The target is a DUF1904 family protein from Aerococcaceae: MILVPQLIFKGVKAEEVAQLSASLPTELSRLTDTPEDYFTFELVTSLFFNQGNQVAMYPLIEIKQFNRGLTVEQAMAKLIQAAICELGYQECEVYFTHIDKENYYE

The starting design is a 75-residue minibinder: NPLLDRAAEAIERGDKEEAMRYFRLIKRDIQENGGMSEEDRKRLYRLYSAFLITGLSEEAVEIVDSVMRALRAAQ

Co-folded model of the target and the binder:
């Protein structure tokens, strides 16, 4: 079984990730033609620093997956950004990390 | 908001070109009015999902991104 896409959240709350894990898989599954239970949701708590000061973190989401092509991945990013903004955040950054199939063991 | 109603109807019918036309009108409306209500913003976010799922293309992504940028700039 392939457990990708992996969605890794920074700069949001645990209860928000829990809410997103209940709603996003339906939409992302339809967009990507990928079973809902392939999507994993992880919160990473972290501290950010700039110029010697701790600074506020904005929502930052990394998606680890096999390469799905530019158009599909752009659409995934827009759906995620829309979902984060619906929670009340003013901004949301999304980026993709492509997993090499040769390096993925099931 | 009648523009949101029209966009939703076009998406439901699968009329991709009409849906894109209404998204462009929604963008213009946001720019002219300096934003949109909270209720309309939530509705718009859900329309992005329906639109992209039913008619995925580079053009669809571009127009959604353009509307999102216009809304962010108005805040």
């Amino acid at each position: 079984m392939i457990l990708v896409p992996q969605l890794i959240f920074k700069g949001v709350k645990a209860e928000e990730v829990a809410q997103l894990s209940a709603s996003l898989p339906t939409e992302l599954s339809r967009l990507t033609d990928t079973p809902e239970d392939y999507f994993t949701f992880e919160l990473v708590t972290s501290l950010f620093f700039n110029q010697g000061n701790q600074v506020a973190m904005y929502p930052l989401i990394e998606i680890k997956q096999f390469n799905r092509g530019l158009t599909v991945e752009q659409a995934m990013a827009k759906l995620i950004q829309a979902a984060i903004c619906e929670l009340g955040y003013q901004e949301c950054e999304v980026y993709f990390t492509h997993i090499d199939k040769e390096n993925y063991y099931e | 908001n009648p523009l949101l109603d029209r966009a939703a109807e076009a998406i439901e019918r699968g009329d991709k070109e009409e849906a894109m036309r209404y998204f462009r009108l929604i963008k213009r409306d946001i720019q002219e009015n300096g934003g949109m209500s909270e209720e309309d913003r939530k509705r718009l976010y859900r329309l992005y999902s329906a639109f992209l799922i039913t008619g995925l293309s580079e053009e669809a992504v571009e127009i959604v991104d353009s509307v999102m940028r216009a809304l962010r700039a108005a805040q």

The site is a mostly helical surface where the target's nonpolar L31, A75, L79, A82 and A83 lie among the charged E27, R30, K78 and E86. The binder meets it with helices 3 and 4 and the loop between them. Each design mutates the parent sequence, meaning the best so far, and is compared with it. All structures and effects on binding here are computed predictions, not measurements.

Suppose the binder gets Y to F at position 22 and S to M at position 49. What happens to binding? Y22, in helix 2, has no steady target contact, while S49, in helix 3, hydrogen-bonds to the target's E27.

Result: Predicted binding weakens sharply. The binder cannot be placed reliably on the target, so there are no contacts to show which mutation is responsible.

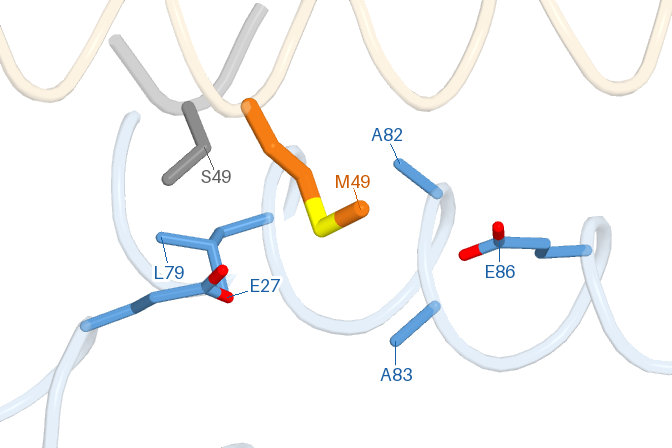
S to M at position 49 with target E27, L79, A82, A83 and E86; close-ups show old side chains in gray, new ones in orange and target residues in blue. Here and below, any dashes link polar atoms that lie close in one sampled model; the text goes by what most predictions agree on, which may be fewer bonds.

How would the binder fare with Y to M at position 48, S to M at 49 and A to S at 50, all in helix 3? Y48 grazes target L79 and A82, S49 bonds to target E27, and A50 has no regular partner.

Result: It is predicted to bind better, and becomes the parent sequence. M49 rests against target L79, A82 and A83, while M48 and S50 make no lasting contact. Covering that nonpolar patch plausibly outweighs the lost hydrogen bond, though the gain belongs to the mutations as a group.

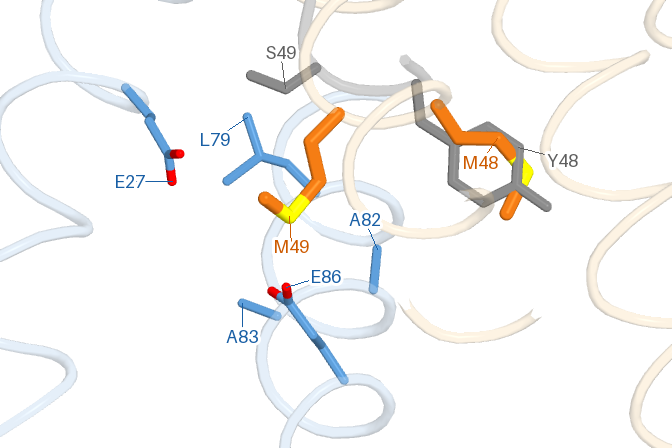
S to M at position 49 and Y to M at 48, with target E27, L79, A82, A83 and E86.

Would L to E at position 25 disrupt binding? The binder's L25 sits in helix 2, off the interface.

Result: No, predicted binding is about the same, and the parent sequence stays. E25 does not engage the target either, which may be why it matters little.

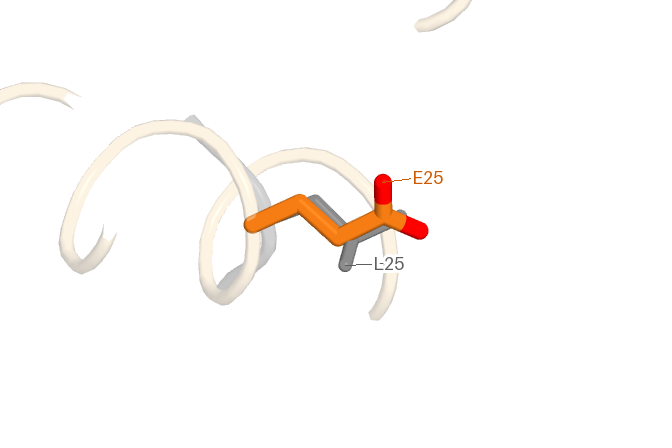
L to E at position 25, with no target residue near enough to draw.

With Y to F at position 45 and L to W at 52, would the binder hold on more firmly? In helix 3, Y45 lies against target A82, C85 and E86, and L52 against target K78 and L79.

Result: No, the predicted hold is far weaker, and no dependable bound arrangement emerges. Tryptophan may be too bulky here, but its effect cannot be separated from the loss of the tyrosine hydroxyl.

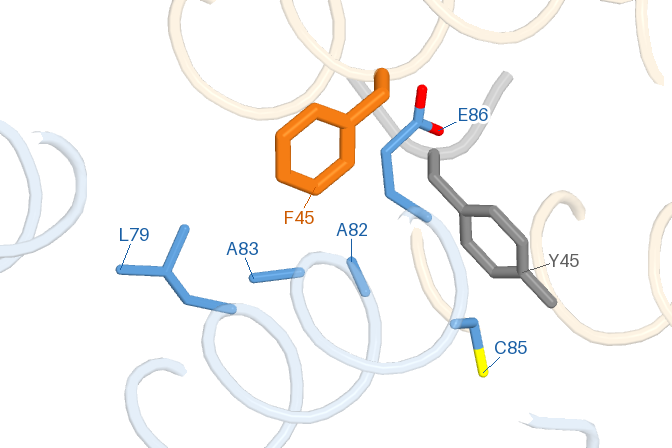
Y to F at position 45, with target L79, A82, A83, C85 and E86.

Suppose M to E at position 49 is introduced, replacing the methionine that covers target L79, A82 and A83. What happens?

Result: Binding is expected to weaken. E49 still reaches the alanines but loses L79, and sits close to the target's acidic E27 and E86. Charge repulsion and poorer nonpolar coverage are the likely costs.

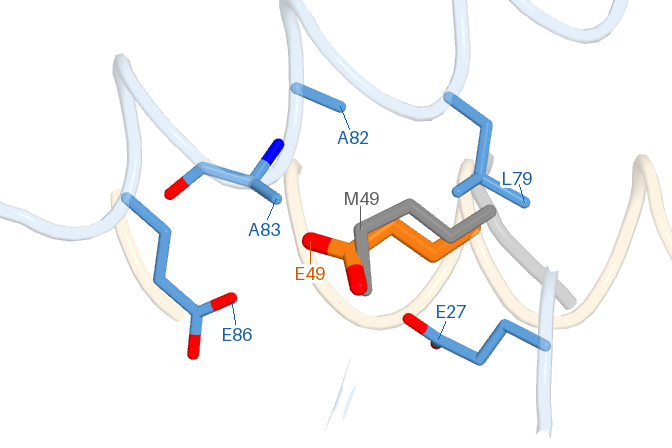
M to E at position 49, among target E27, L79, A82, A83 and E86.

Were helix 4 to carry D to Y at position 65 and M to T at 68, how would the binder fare? D65 forms a salt bridge with target K78, and M68 touches target Q81.

Result: Far worse than the parent sequence, by prediction, with no trustworthy placement on the target. Tyrosine cannot keep the salt bridge, and threonine is shorter and less suited to a helix than methionine, so either could contribute.

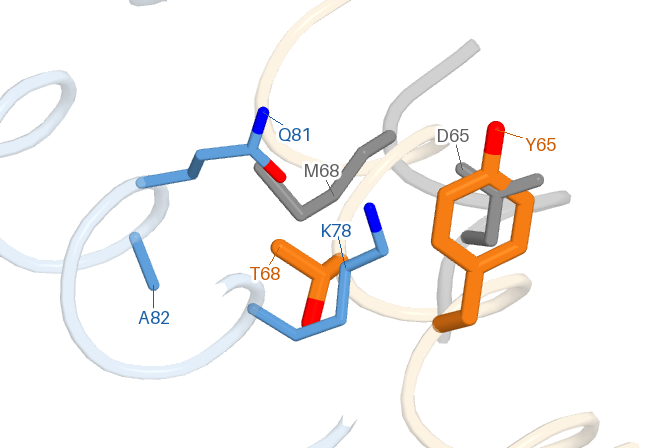
M to T at position 68 and D to Y at 65, with target K78, Q81 and A82.

Would R to E at position 46 and M to F at 49 disrupt binding? R46, in helix 3, forms a salt bridge with target E86, and M49 covers target L79, A82 and A83.

Result: Yes, modelled binding suffers badly. E46 has no steady partner, and F49 keeps L79 and A82 but misses A83. The binder's R41 now pairs with target E86, evidently without making up the loss. Reversing a charge near an acidic surface may hurt, as may the rigid ring.

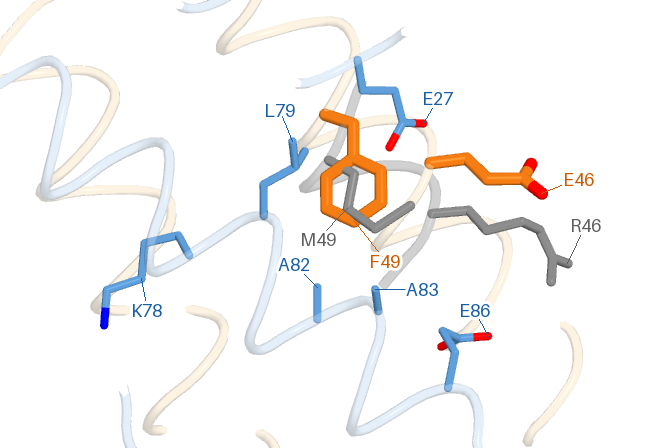
M to F at position 49 and R to E at 46, with target E27, K78, L79, A82, A83 and E86.

Given M to I at position 68 and R to G at 72, would the binder grip more tightly? In helix 4, M68 meets target Q81, while R72 only brushes target Q90 and E91.

Result: No, the computed grip is much looser, and the binder's position is uncertain. Glycine tends to destabilize helices and isoleucine lacks methionine's reach, both possible explanations.

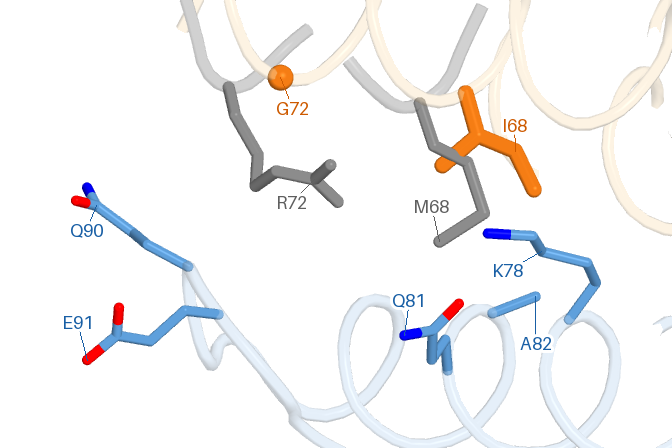
M to I at position 68 and R to G at 72, with target K78, Q81, A82, Q90 and E91.

Suppose the binder takes M to L at position 49, I to L at 53 and L to F at 56. What follows? M49 touches target L79, A82 and A83; I53, also in helix 3, touches target E27, R30 and L79; and the loop's L56 touches target L31 and T71.

Result: Predicted binding falls steeply. L49 misses target A83, L53 makes a backbone hydrogen bond with target R30 in place of packing, and F56 adds target A75. The binder's K42 also leaves target E86. Much of the interface survives, so the contacts do not readily explain so large a drop.

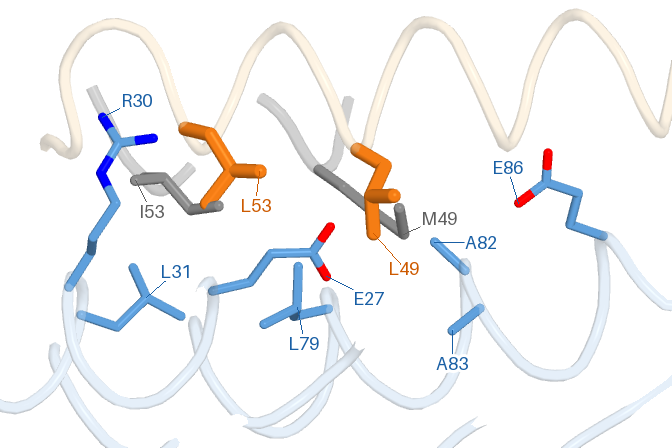
M to L at position 49 and I to L at 53, with target E27, R30, L31, L79, A82, A83 and E86.

Were the binder to carry A to L at position 7, how would it compare? A7 lies in helix 1 and has no steady contact with the target.

Result: It is predicted to do better, and becomes the parent sequence. L7 stays off the interface, but the binder's R46 gains a salt bridge to target E27, and its M68 now reaches target K78 and A82. The larger side chain may act indirectly, by adjusting how the helices sit.

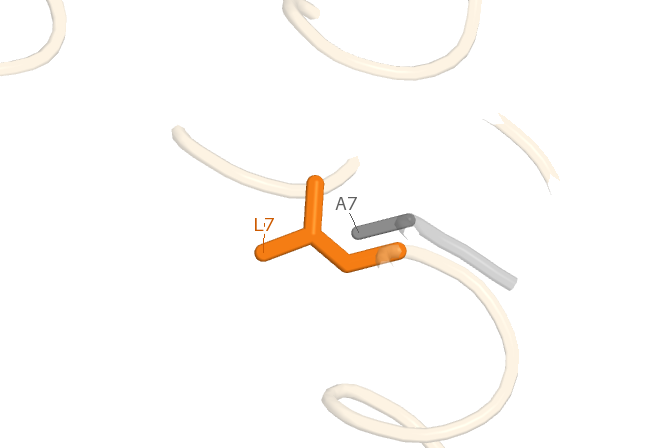
A to L at position 7, with no target residue in drawing range.

Would Y to W at position 45 and Q to E at 75 disrupt binding? Y45 rests on target A82, C85 and E86. Q75, the binder's last residue, touches target Q90 and hydrogen-bonds to its backbone.

Result: Yes, the prediction is severe disruption, with no credible bound position. The larger ring may not fit, or the added negative charge may unsettle the Q90 contact.

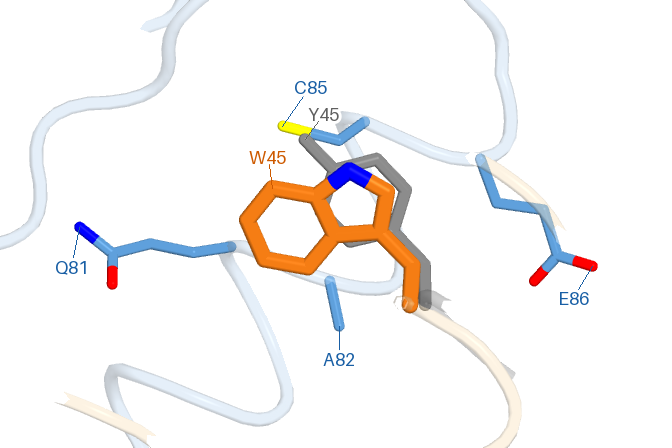
Y to W at position 45, with target Q81, A82, C85 and E86.

With R to Y at position 46 and L to F at 52, would the hold be firmer? R46 bridges to target E27 and E86, and L52 leans on target K78 and L79.

Result: No, it is expected to be far less firm. Y46 loses the salt bridges, F52 trades target L79 for A75, and the binder's M49 slips from target A82 and A83 toward E27. Lost charge pairing and displaced packing could both matter.

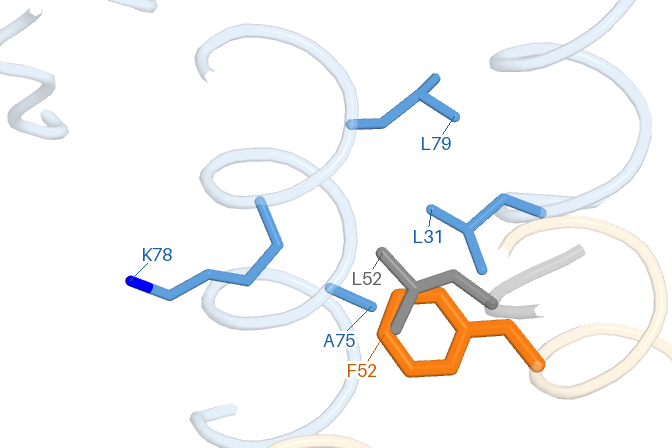
L to F at position 52, with target L31, A75, K78 and L79.

Suppose K to R at position 42 is made in helix 3, where the lysine touches target E86. What happens to binding?

Result: Little change is predicted, and the parent sequence stays. R42 keeps that contact, as suits a similarly long, positive side chain. Elsewhere, the binder's Q75 gains a hydrogen bond to target Q90 while its R46 loses the bridge to target E27.

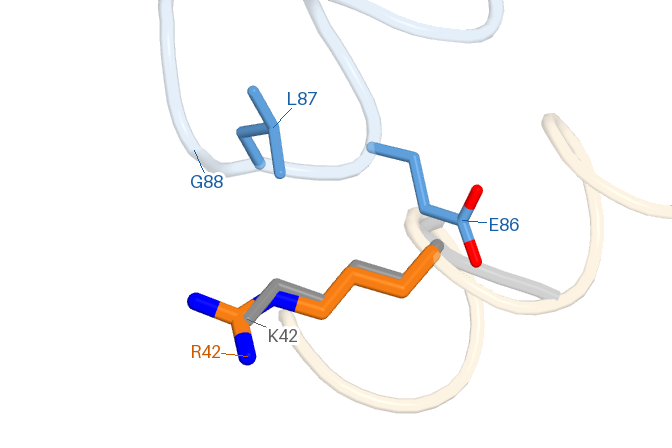
K to R at position 42, with target E86, L87 and G88.

How would the binder fare with L to T at position 52? The leucine sits against target K78 and L79.

Result: Far worse, according to the prediction. T52 touches only target A75, and other contacts go too, including binder R46 with target E27 and binder L56 with target L31. A short, polar side chain probably cannot replace leucine against L79 and the hydrocarbon stem of K78.

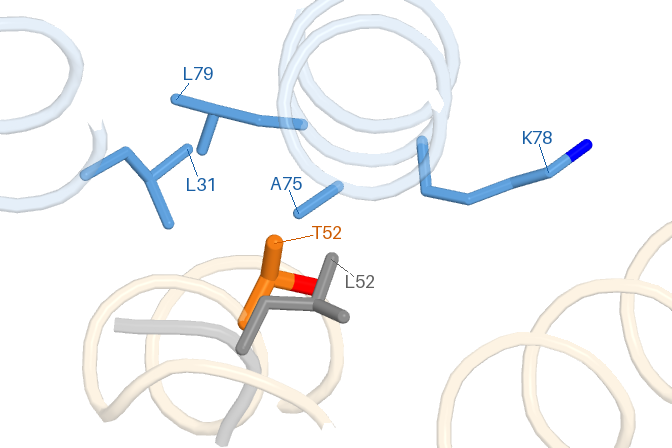
L to T at position 52, with target L31, A75, K78 and L79.

Would M to E at position 20 and G to F at 55 disrupt binding? Neither the binder's M20, in helix 2, nor its G55, in the loop after helix 3, steadily touches the target.

Result: No, predicted binding improves, and both mutations join the parent sequence. Neither new residue engages the target. The binder's Q75 gains a hydrogen bond to target Q90, while its L56 leaves target T71 and its R72 loses a salt bridge to target E93. These shifts do not clearly explain the gain.

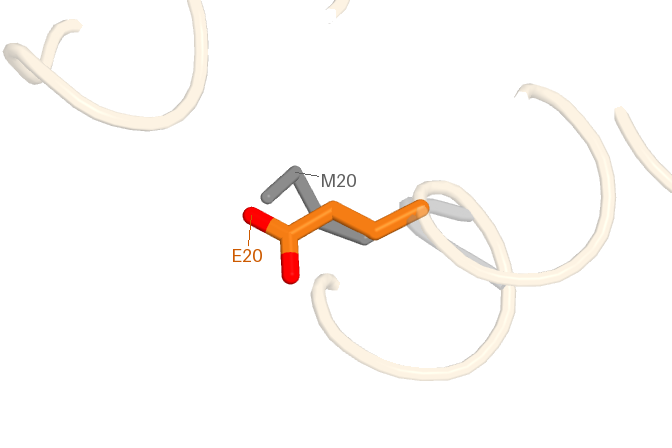
M to E at position 20, with no target residue close enough to show.

Given K to R at position 42, Y to F at 45 and R to L at 72, would the binder hold more firmly? K42 touches target E86, Y45 covers target A82, C85 and E86, and R72 skims target Q90.

Result: No, the modelled hold is weaker. R42 and F45 keep their predecessors' partners, and L72 settles against target C85 and Q90. However, the binder's Q75 loses its hydrogen bond to Q90, and its R69 comes near the like-charged target K78, which may account for the decline.

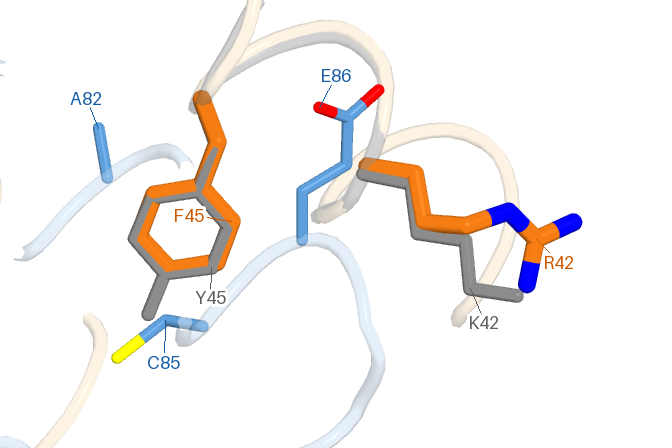
Y to F at position 45 and K to R at 42, with target A82, C85 and E86.

Suppose the binder receives M to K at position 49, D to M at 65 and Q to E at 75. How does binding respond? M49 covers target L79, A82 and A83, D65 pairs with target K78, and Q75 hydrogen-bonds to target Q90.

Result: It is predicted to weaken. K49 forms salt bridges with target E27 and E86 but loses A83, M65 touches K78 without a charge pair, and E75 hardly reaches Q90. The new bridges apparently do not repay the combined losses.

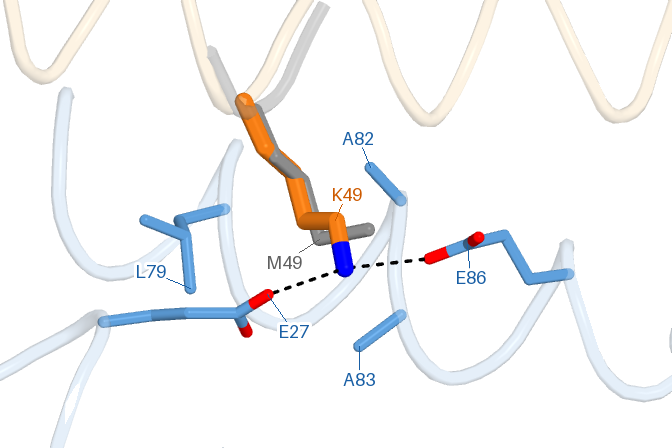
M to K at position 49, with target E27, L79, A82, A83 and E86.

Were the binder to carry V to R at position 61, how would it do? V61, in helix 4, nestles against target Q74 and A75.

Result: Far worse in the prediction, with no reliable bound structure. A long, positive arginine probably crowds this spot and may be repelled by target K78.

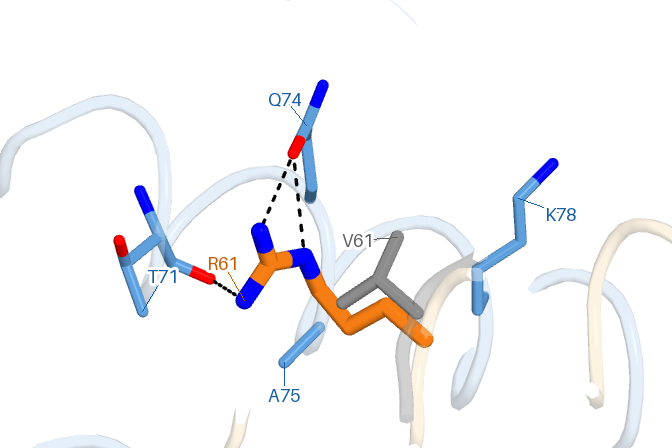
V to R at position 61, with target T71, Q74, A75 and K78.

The best design overall combines A to L at position 7, M to E at 20, Y to M at 48, S to M at 49, A to S at 50 and G to F at 55. It is predicted to bind far better than the start, with a confidently modelled interface.

Its sequence is: NPLLDRLAEAIERGDKEEAERYFRLIKRDIQENGGMSEEDRKRLYRLMMSFLITFLSEEAVEIVDSVMRALRAAQ

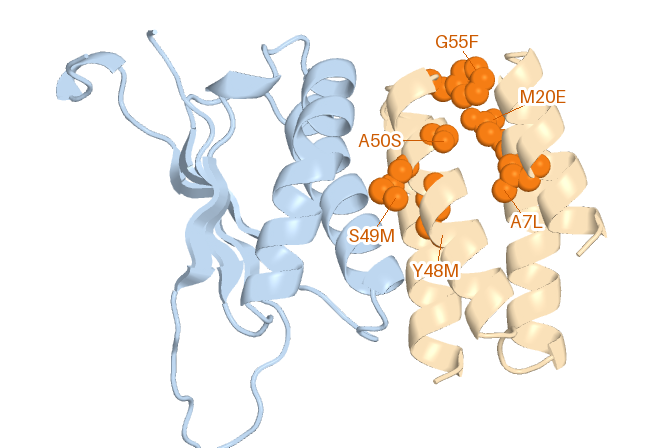
The final complex, with the target in pale blue, the binder in pale orange and side chains that differ from the start as orange spheres.

For this target, the predictions favor a closely fitted nonpolar center. That means flexible methionine at binder position 49 over target L79, A82 and A83, leucine at 52 against target K78 and L79, and compact valine at 61 beside target Q74 and A75. The binder's Y45, I53, L56 and M68 extend the packing, though their replacements appear only alongside other mutations.

Around that center, the favored design has complementary polar groups: arginine at 46 for target E27 and E86, lysine or arginine at 42 beside target E86, aspartate at 65 for target K78, and glutamine at 75 for target Q90. Positions off the interface can also improve predicted binding.

The clearest things to avoid, each predicted to hurt on its own, are a negative charge at 49, a short polar residue at 52 and a long positive one at 61. Larger aromatic rings at 45, 49, 52 or 56 also deserve caution, since every combination containing one is predicted to bind far worse.